The target is a 2,3-diphosphoglycerate-dependent phosphoglycerate mutase from the Parcubacteria group: MIALYIVRHGETDYNKQGRYLGRTDISLSSDGIRQAKELTMEVKGFPVDVVISSPLKRTMEMAHIIAPDKDIVKDDHFIERSIGVYEGLTKQEAKNKYPDLYGRNITRIFNEAPPHGETIKQVQERVFEGINELKQKYQGKNILLVSHAFIAKVINKYFHPDLSDEDFFKFVLPLAGIAKYKIF

The starting design is a 69-residue minibinder: MIFSFFLRDFFFSHLFSIRRLKNKIKSEKFKELAKRFEEASKNPGSVSDEEYEKLIKEFQDIISEYEID

Computed backbone of the complex, before any changes:
């Protein structure tokens, strides 16, 4: 792998509503589709050899729009963080329904998670394994990876292992945004 | 932060996000940042990497409070 391009999927209705999304498998909104079409012109100019996507609908739809002439390889390592019982809730609904979990800021504790969710440590382990496998399998190739907000934070940590916890959380890849990491 | 390469492309990803969020985020701090992003986008060859990094960091400080993680 020479370069890794990371794309965050476009808007969904949950993003529009400020709801925890996680693994809830909803499609791009009409605005999300528009965002994907806008990004397509930029992606067309990039030397992409392999397109990889999280298996969720919104990322597969994003990948098909921005790279219509490429086969899309699904990779479960890059599925979004499960947020468990928070999924579908707004911040206020989560605070009301789970005041102790919310008050402890449980989604930001590296070895804890809402019930049925993934810890940040668990996500980091599978994403790092996924990146290491891509490096081995696709030597000399440029990869476009279509994934999610939290996965982008973890990938950023992979390439910048000395990030503070604060800077880890402050990194935000925008909806339908793209970042590039250089590999030998 | 990450900004050793392709910082200009990363900046424009944030610019597109700001344009989409202008009507959704009402804070004066965000409105002022959006103006600075637009101004920087008009003369990309004259904007230093340090200026791009500063704008991106300010955006990430604001938007991280609105993102759900």
């Amino acid at each position: 792998m020479i370069a890794l391009y990371i794309v965050r999927h476009g808007e969904t209705d949950y993003n529009k509503q400020g709801r925890y999304l996680g693994r809830t498998d909803i499609s791009l909104s009409s605005d999300g589709i528009r965002q994907a079409k806008e990004l397509t012109m930029e992606v067309k100019g990039f030397p992409v050899d392999v397109v990889i996507s999280s298996p969720l609908k919104r990322t597969m739809e994003m990948a098909h729009i921005i790279a219509p002439d490429k086969d899309i390889v699904k990779d479960d390592h890059f599925i979004e963080r499960s947020i468990g019982v928070y999924e579908g809730l707004t911040k206020q609904e989560a605070k009301n329904k789970y005041p102790d979990l919310y008050g402890r800021n449980i989604t930001r504790i590296f070895n804890e998670a809402p019930p049925h969710g993934e810890t940040i440590k668990q996500v980091q382990e599978r994403v790092f394994e996924g990146i290491n496998e891509l490096k081995q399998k696709y030597q000399g190739k440029n990869i476009l990876l279509v994934s999610h907000a939290f996965i982008a934070k973890v990938i950023n940590k992979y390439f910048h292992p000395d990030l503070s916890d604060e800077d880890f959380f402050k990194f935000v890849l925008p909806l339908a945004g793209i970042a590039k990491y250089k590999i030998f | 932060m990450i900004f050793s390469f392709f910082l200009r492309d990363f900046f424009f990803s944030h610019l597109f996000s700001i344009r989409r969020l202008k009507n959704k985020i009402k804070s004066e701090k965000f409105k002022e940042l959006a103006k600075r992003f637009e101004e920087a986008s008009k003369n990309p060859g004259s904007v230093s990497d340090e200026e791009y990094e500063k704008l991106i960091k300010e955006f990430q400080d604001i938007i991280s409070e609105y993102e759900i993680d």

The site on the target includes the strand from A176 to I183, the loop from F171 to L175, the helix bearing Q35 and E42, and a region around Y20 and K91. Every structure and outcome here comes from computation, not measurement. Mutations are always in the binder, and each mutant is made from and compared with the running best, initially the starting design.

## Mutant 1

Problem: What does F16→R do in the binder's first helix?

Solution: Predicted binding is greatly improved. F16 lay against the target's E42, whereas arginine forms a salt bridge with it, a likely better match for an acid. Binder D9 now sits near the like-charged E42. This mutant becomes the running best.

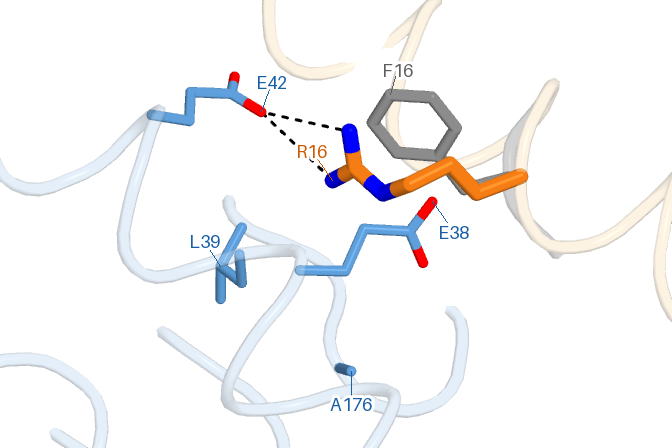
F16→R near target E38, L39 and E42, with the old side chain gray, the new one orange and target residues blue. Throughout, dashed lines are the polar contacts of just the one model drawn; the text goes by what most predictions agree on, which may be fewer bonds.

## Mutant 2

Problem: How does I2→P/D9→E/S17→A/D61→E fare?

Solution: It ranks better, and all four mutations are kept. The longer E9 loses the close approach to target E42, adds packing on I178 and K180, and pairs with K180's charge. That may explain the gain, though no mutation is isolated. A17 still touches target P174, E61 keeps the salt bridge to K170, and P2 has no lasting contact.

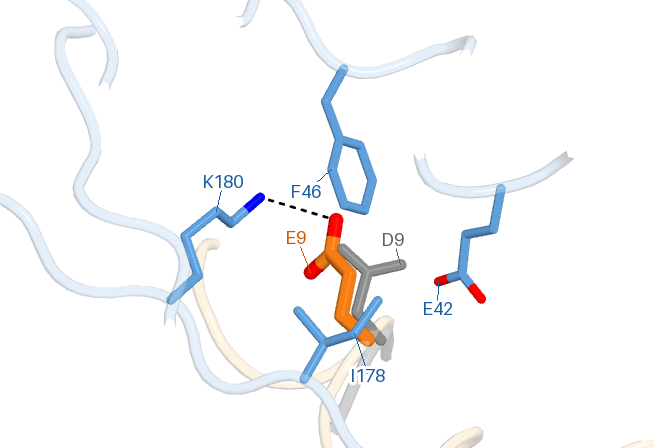
D9→E with target E42, F46, I178 and K180.

## Mutant 3

Problem: What follows from E9→D/R16→N/E67→W?

Solution: The mutant is predicted to bind far worse. Three salt bridges to the target vanish: binder position 9 loses K180, 16 loses E42, and 67 loses R8. Any of these losses could contribute.

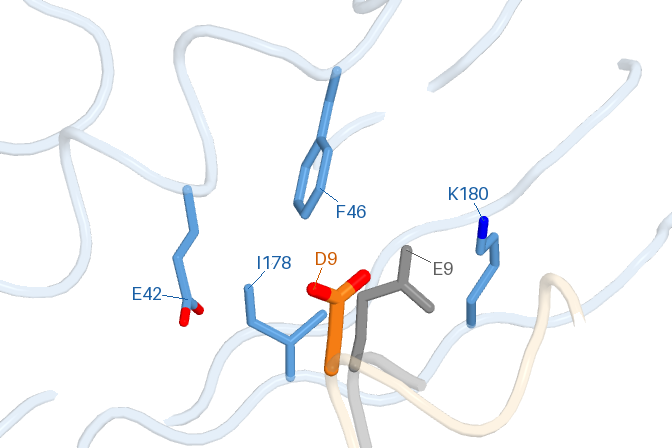
E9→D with target E42, F46, I178 and K180.

## Mutant 4

Problem: What happens with S13→R, in the first helix?

Solution: The predicted effect is strongly negative. Serine sat against target G177 and hydrogen-bonded to the backbone of I178. With arginine, the binder cannot be placed reliably, suggesting too little room for a long side chain.

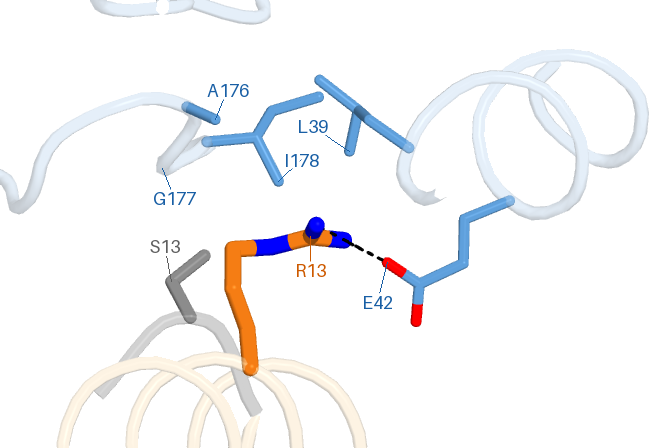
S13→R with target L39, E42, G177 and I178.

## Mutant 5

Problem: Does F6→E, in the binder's strand, matter?

Solution: Predicted binding is essentially unchanged, so the running best stays. Packing on target Y181 and K182 goes, but backbone hydrogen bonds join E6 to target K180 and P2 to target F184. These may offset the lost ring.

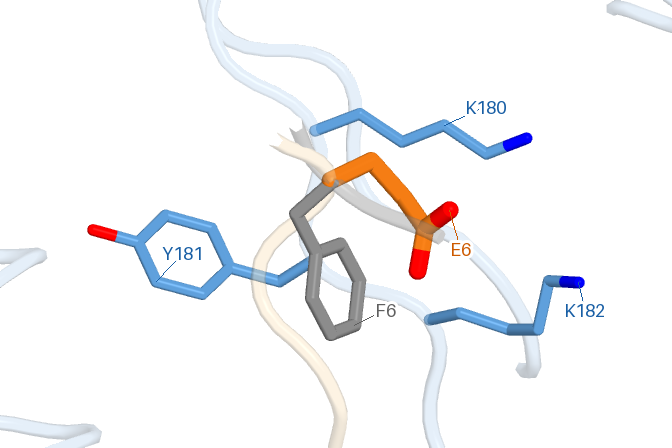
F6→E beside target K180, Y181 and K182.

## Mutant 6

Problem: How does E9→K/F10→L compare?

Solution: It ranks far worse. Lysine cannot form E9's salt bridge with target K180. Leucine keeps contact with target A179 but loses F171 and L173, a greasy patch the ring covered. Either mutation could be responsible.

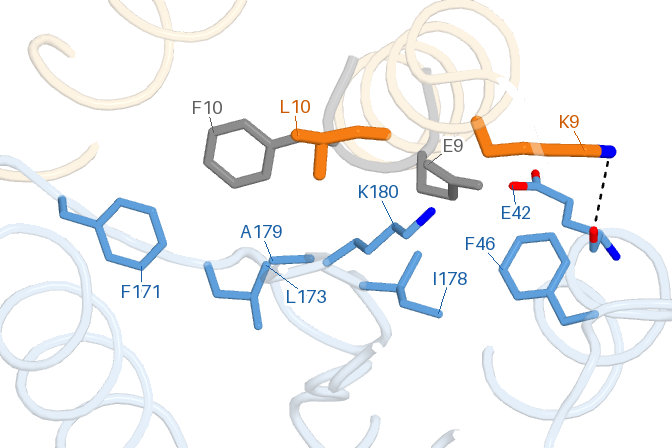
E9→K/F10→L with target F46, F171, L173, A179 and K180.

## Mutant 7

Problem: What comes of F5→L/Q60→W, in the strand and third helix?

Solution: The ranking hardly moves, and neither mutation is kept. L5 shifts to target Y181. W60 spreads over target K170, F171 and V172, retaining the hydrogen bond to V172's backbone. Binder E9 loses its salt bridge, so gains and losses may cancel.

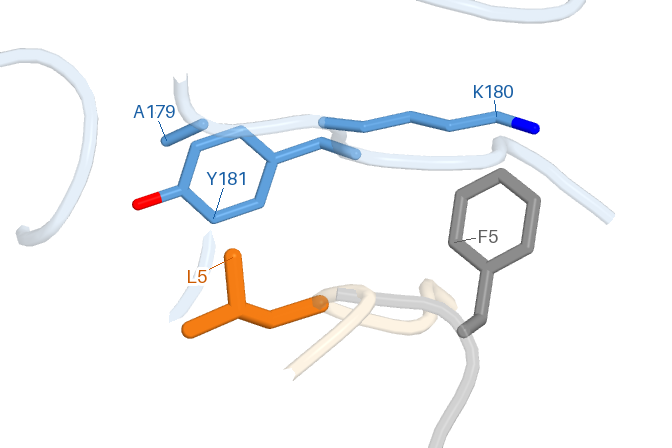
F5→L near target A179, K180 and Y181, with the old binder laid onto the new pose.

## Mutant 8

Problem: What does F5→E/A17→L do?

Solution: This mutant is much less likely to bind, by the model, and its placement is uncertain. F5 had rested on target M1, A3 and K180, and A17 on P174. A charge replacing the ring, or crowding by leucine, could be the cause.

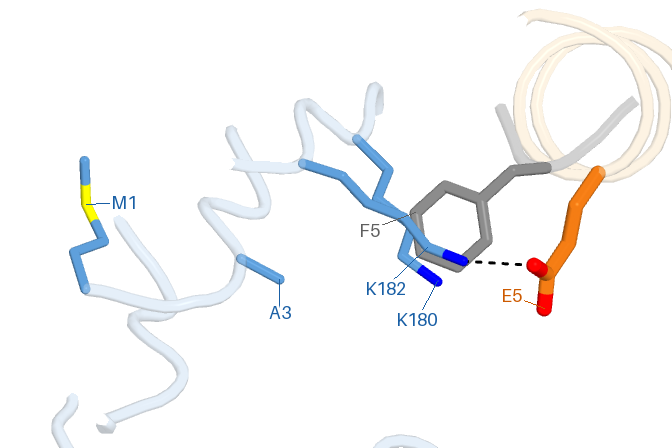
F5→E with target M1, A3, K180 and K182.

## Mutant 9

Problem: And F5→Y alone?

Solution: The predicted effect is neutral, leaving the running best in place. Tyrosine still lies against target K180 but gives up M1 and A3, which suggests those two contacts are dispensable.

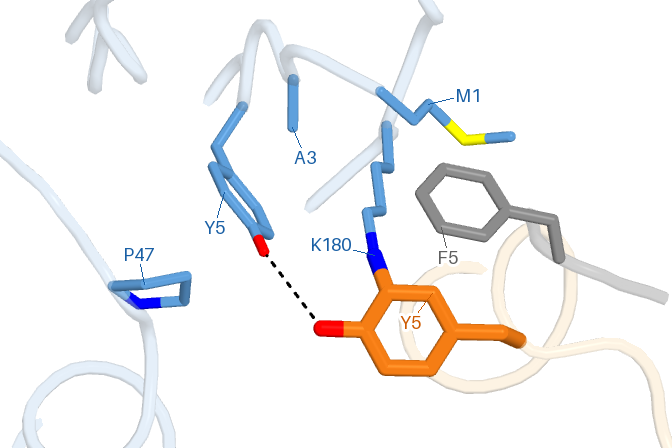
F5→Y with target M1, A3, Y5, P47 and K180.

## Mutant 10

Problem: How does F6→L/R20→K/E65→Q fare?

Solution: Predicted binding is reduced. K20 still touches target Q35 but loses arginine's hydrogen bond to the L175 backbone. L6 behaves much like the neutral E6, and Q65 gains a backbone hydrogen bond to target K91. Position 20 is therefore the likeliest cause, though untested alone.

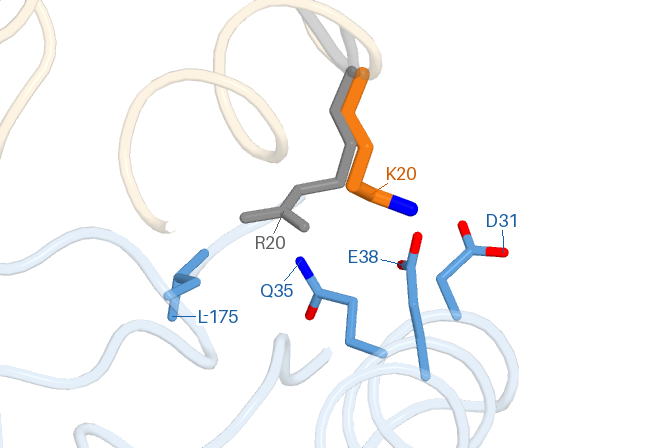
R20→K with target D31, Q35, E38 and L175.

## Mutant 11

Problem: What is the effect of E65→S/E67→I/D69→A, at the binder's tail?

Solution: The mutant is predicted to bind worse. E67 and D69 had salt bridges with target R8 and R108, while I67 and A69 only graze the target. S65 adds a backbone hydrogen bond to target K91. Losing charge pairs with so little in return probably explains the drop.

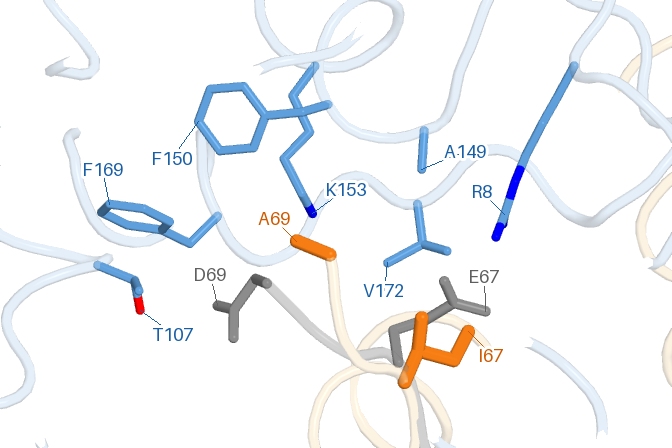
E67→I/D69→A with target R8, T107, F150, K153 and V172.

## Mutant 12

Problem: What about S4→F/H14→F/A17→S/I18→V?

Solution: It ranks worse. Binder positions 14 and 17 still touch target P174, and 4 and 18 have no persistent contact before or after. Binder F5 loses contacts, but it also did in a neutral mutant, so the contacts leave this result unexplained.

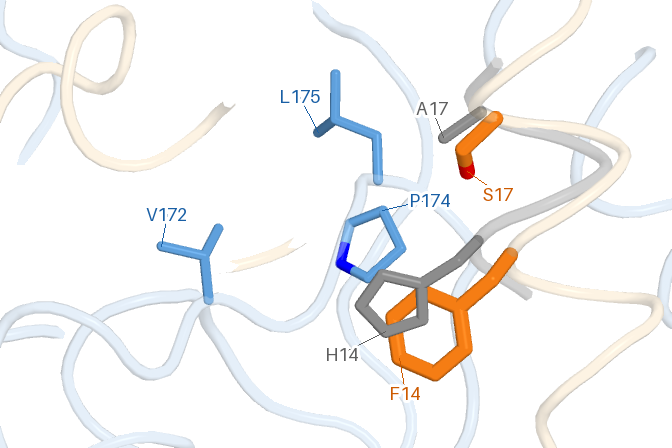
H14→F/A17→S with target V172, P174 and L175.

## Mutant 13

Problem: What do I63→L/I68→V, in the third helix and tail, do?

Solution: The predicted effect is positive, giving a new running best. L63 stays on target V172 and also reaches P174, while V68 keeps target G18, Y20 and K91. Binder S64 gains contact with target K170. A closer fit along the helix is plausible, but the two mutations cannot be separated.

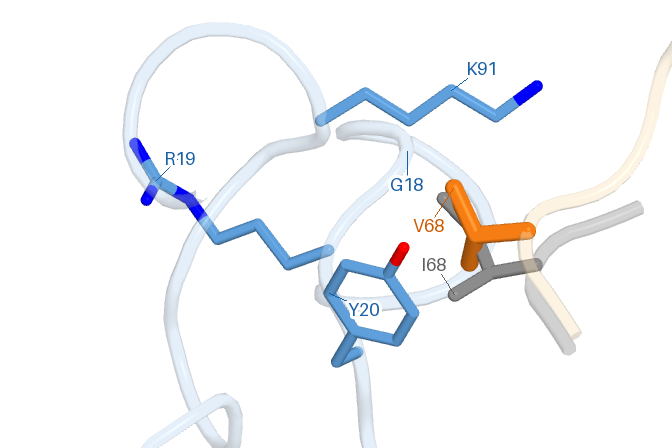
I68→V with target G18, R19, Y20 and K91.

## Mutant 14

Problem: How does H14→F/R16→L/V68→I compare?

Solution: Predicted binding is reduced. Leucine loses the salt bridge to target E42, the likeliest cost given mutant 1. I68 adds contact with target R19, and F14 stays on P174. H14→F also appeared in mutant 12, so it may contribute.

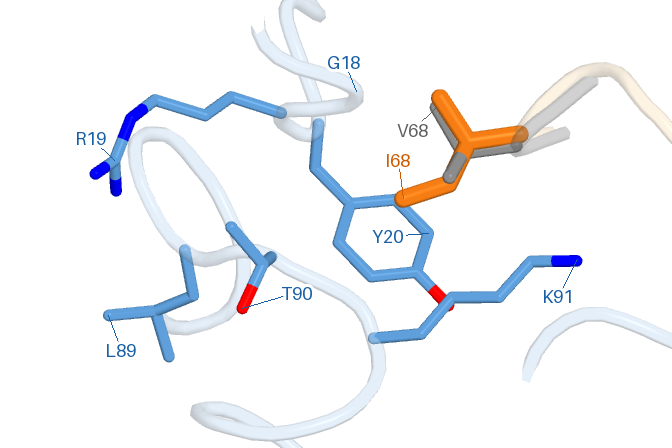
V68→I with target G18, R19, Y20 and K91.

## Mutant 15

Problem: What follows from F6→E/Y66→N/D69→I?

Solution: The mutant is more likely to bind, by the model, and becomes the running best. I69 gives up the salt bridge to target R108 but nestles against F150, K153 and F169, with backbone hydrogen bonds to Y20 and T107. E6 again pairs with the target strand, and N66 just brushes target K91. Since F6→E was neutral earlier, isoleucine reaching a surface that alanine could not cover is a reasonable, though unproven, explanation.

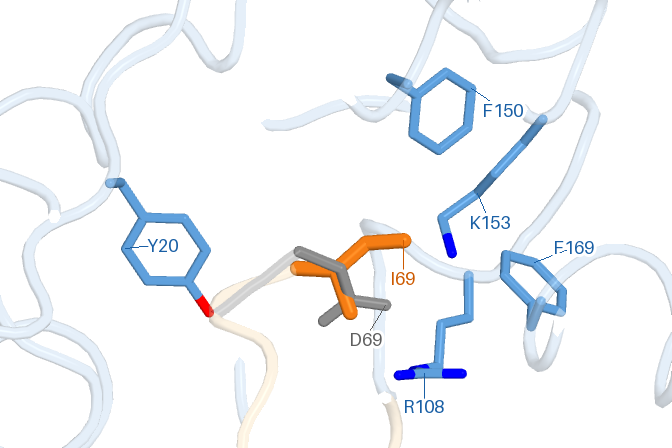
D69→I with target Y20, R108, F150, K153 and F169.

## Mutant 16

Problem: Does E65→W, in the third helix, make a difference?

Solution: Predicted binding is about the same, and the mutation is not kept. Both side chains only skim target K91, so the large ring apparently finds little to cover.

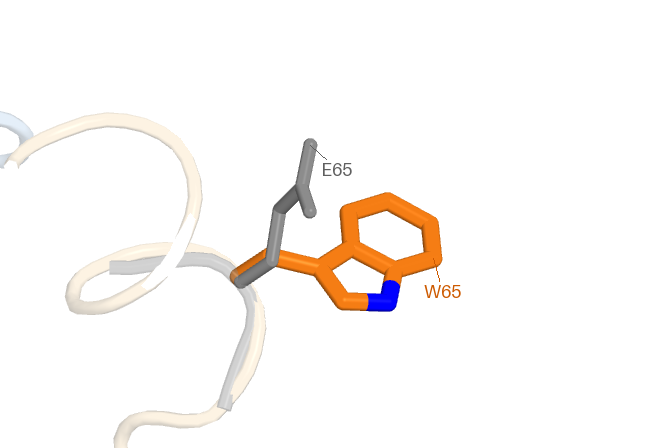
E65→W, with no target residue close enough to be drawn.

## What the target wants

The overall best is mutant 15, which is predicted to bind far better than the start, with a confidently modelled interface: MPFSFELREFFFSHLRAIRRLKNKIKSEKFKELAKRFEEASKNPGSVSDEEYEKLIKEFQEILSENEVI

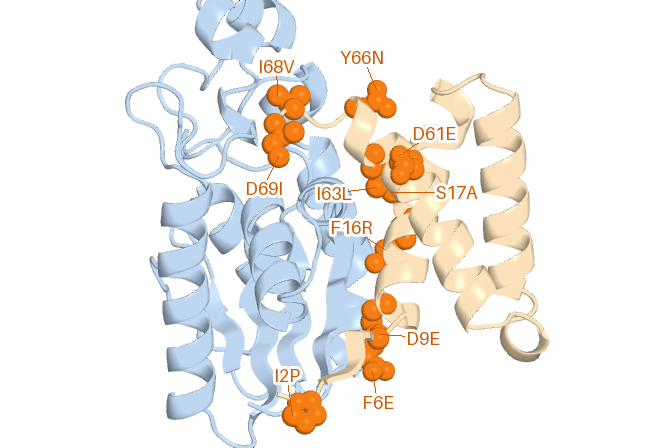
The final complex, target pale blue and binder pale orange, with side chains that differ from the start as orange spheres.

The predictions most clearly favor arginine at binder position 16, opposite target E42, and a small residue at 13, where serine meets the target's G177 and I178. Evidence from combined mutations also favors E9 beside target K180, F10 on F171 and L173, and R20 reaching the L175 backbone.

The binder's strand pairs with target K180 to F184 through its backbone and tolerates some side-chain variety at 5 and 6. At the other end, the predictions favor hydrophobic L63 on target V172, V68 on Y20, and I69 on F150 and F169. They also support keeping acidic E61 and E67, which pair with target K170 and K153 in the final model. Position 65 appears permissive.

The predictions argue against arginine at 13 and, less directly, against bulk at 17, an acid at 5, lysine at 9, phenylalanine at 14, and removing salt bridges without gaining contacts in return.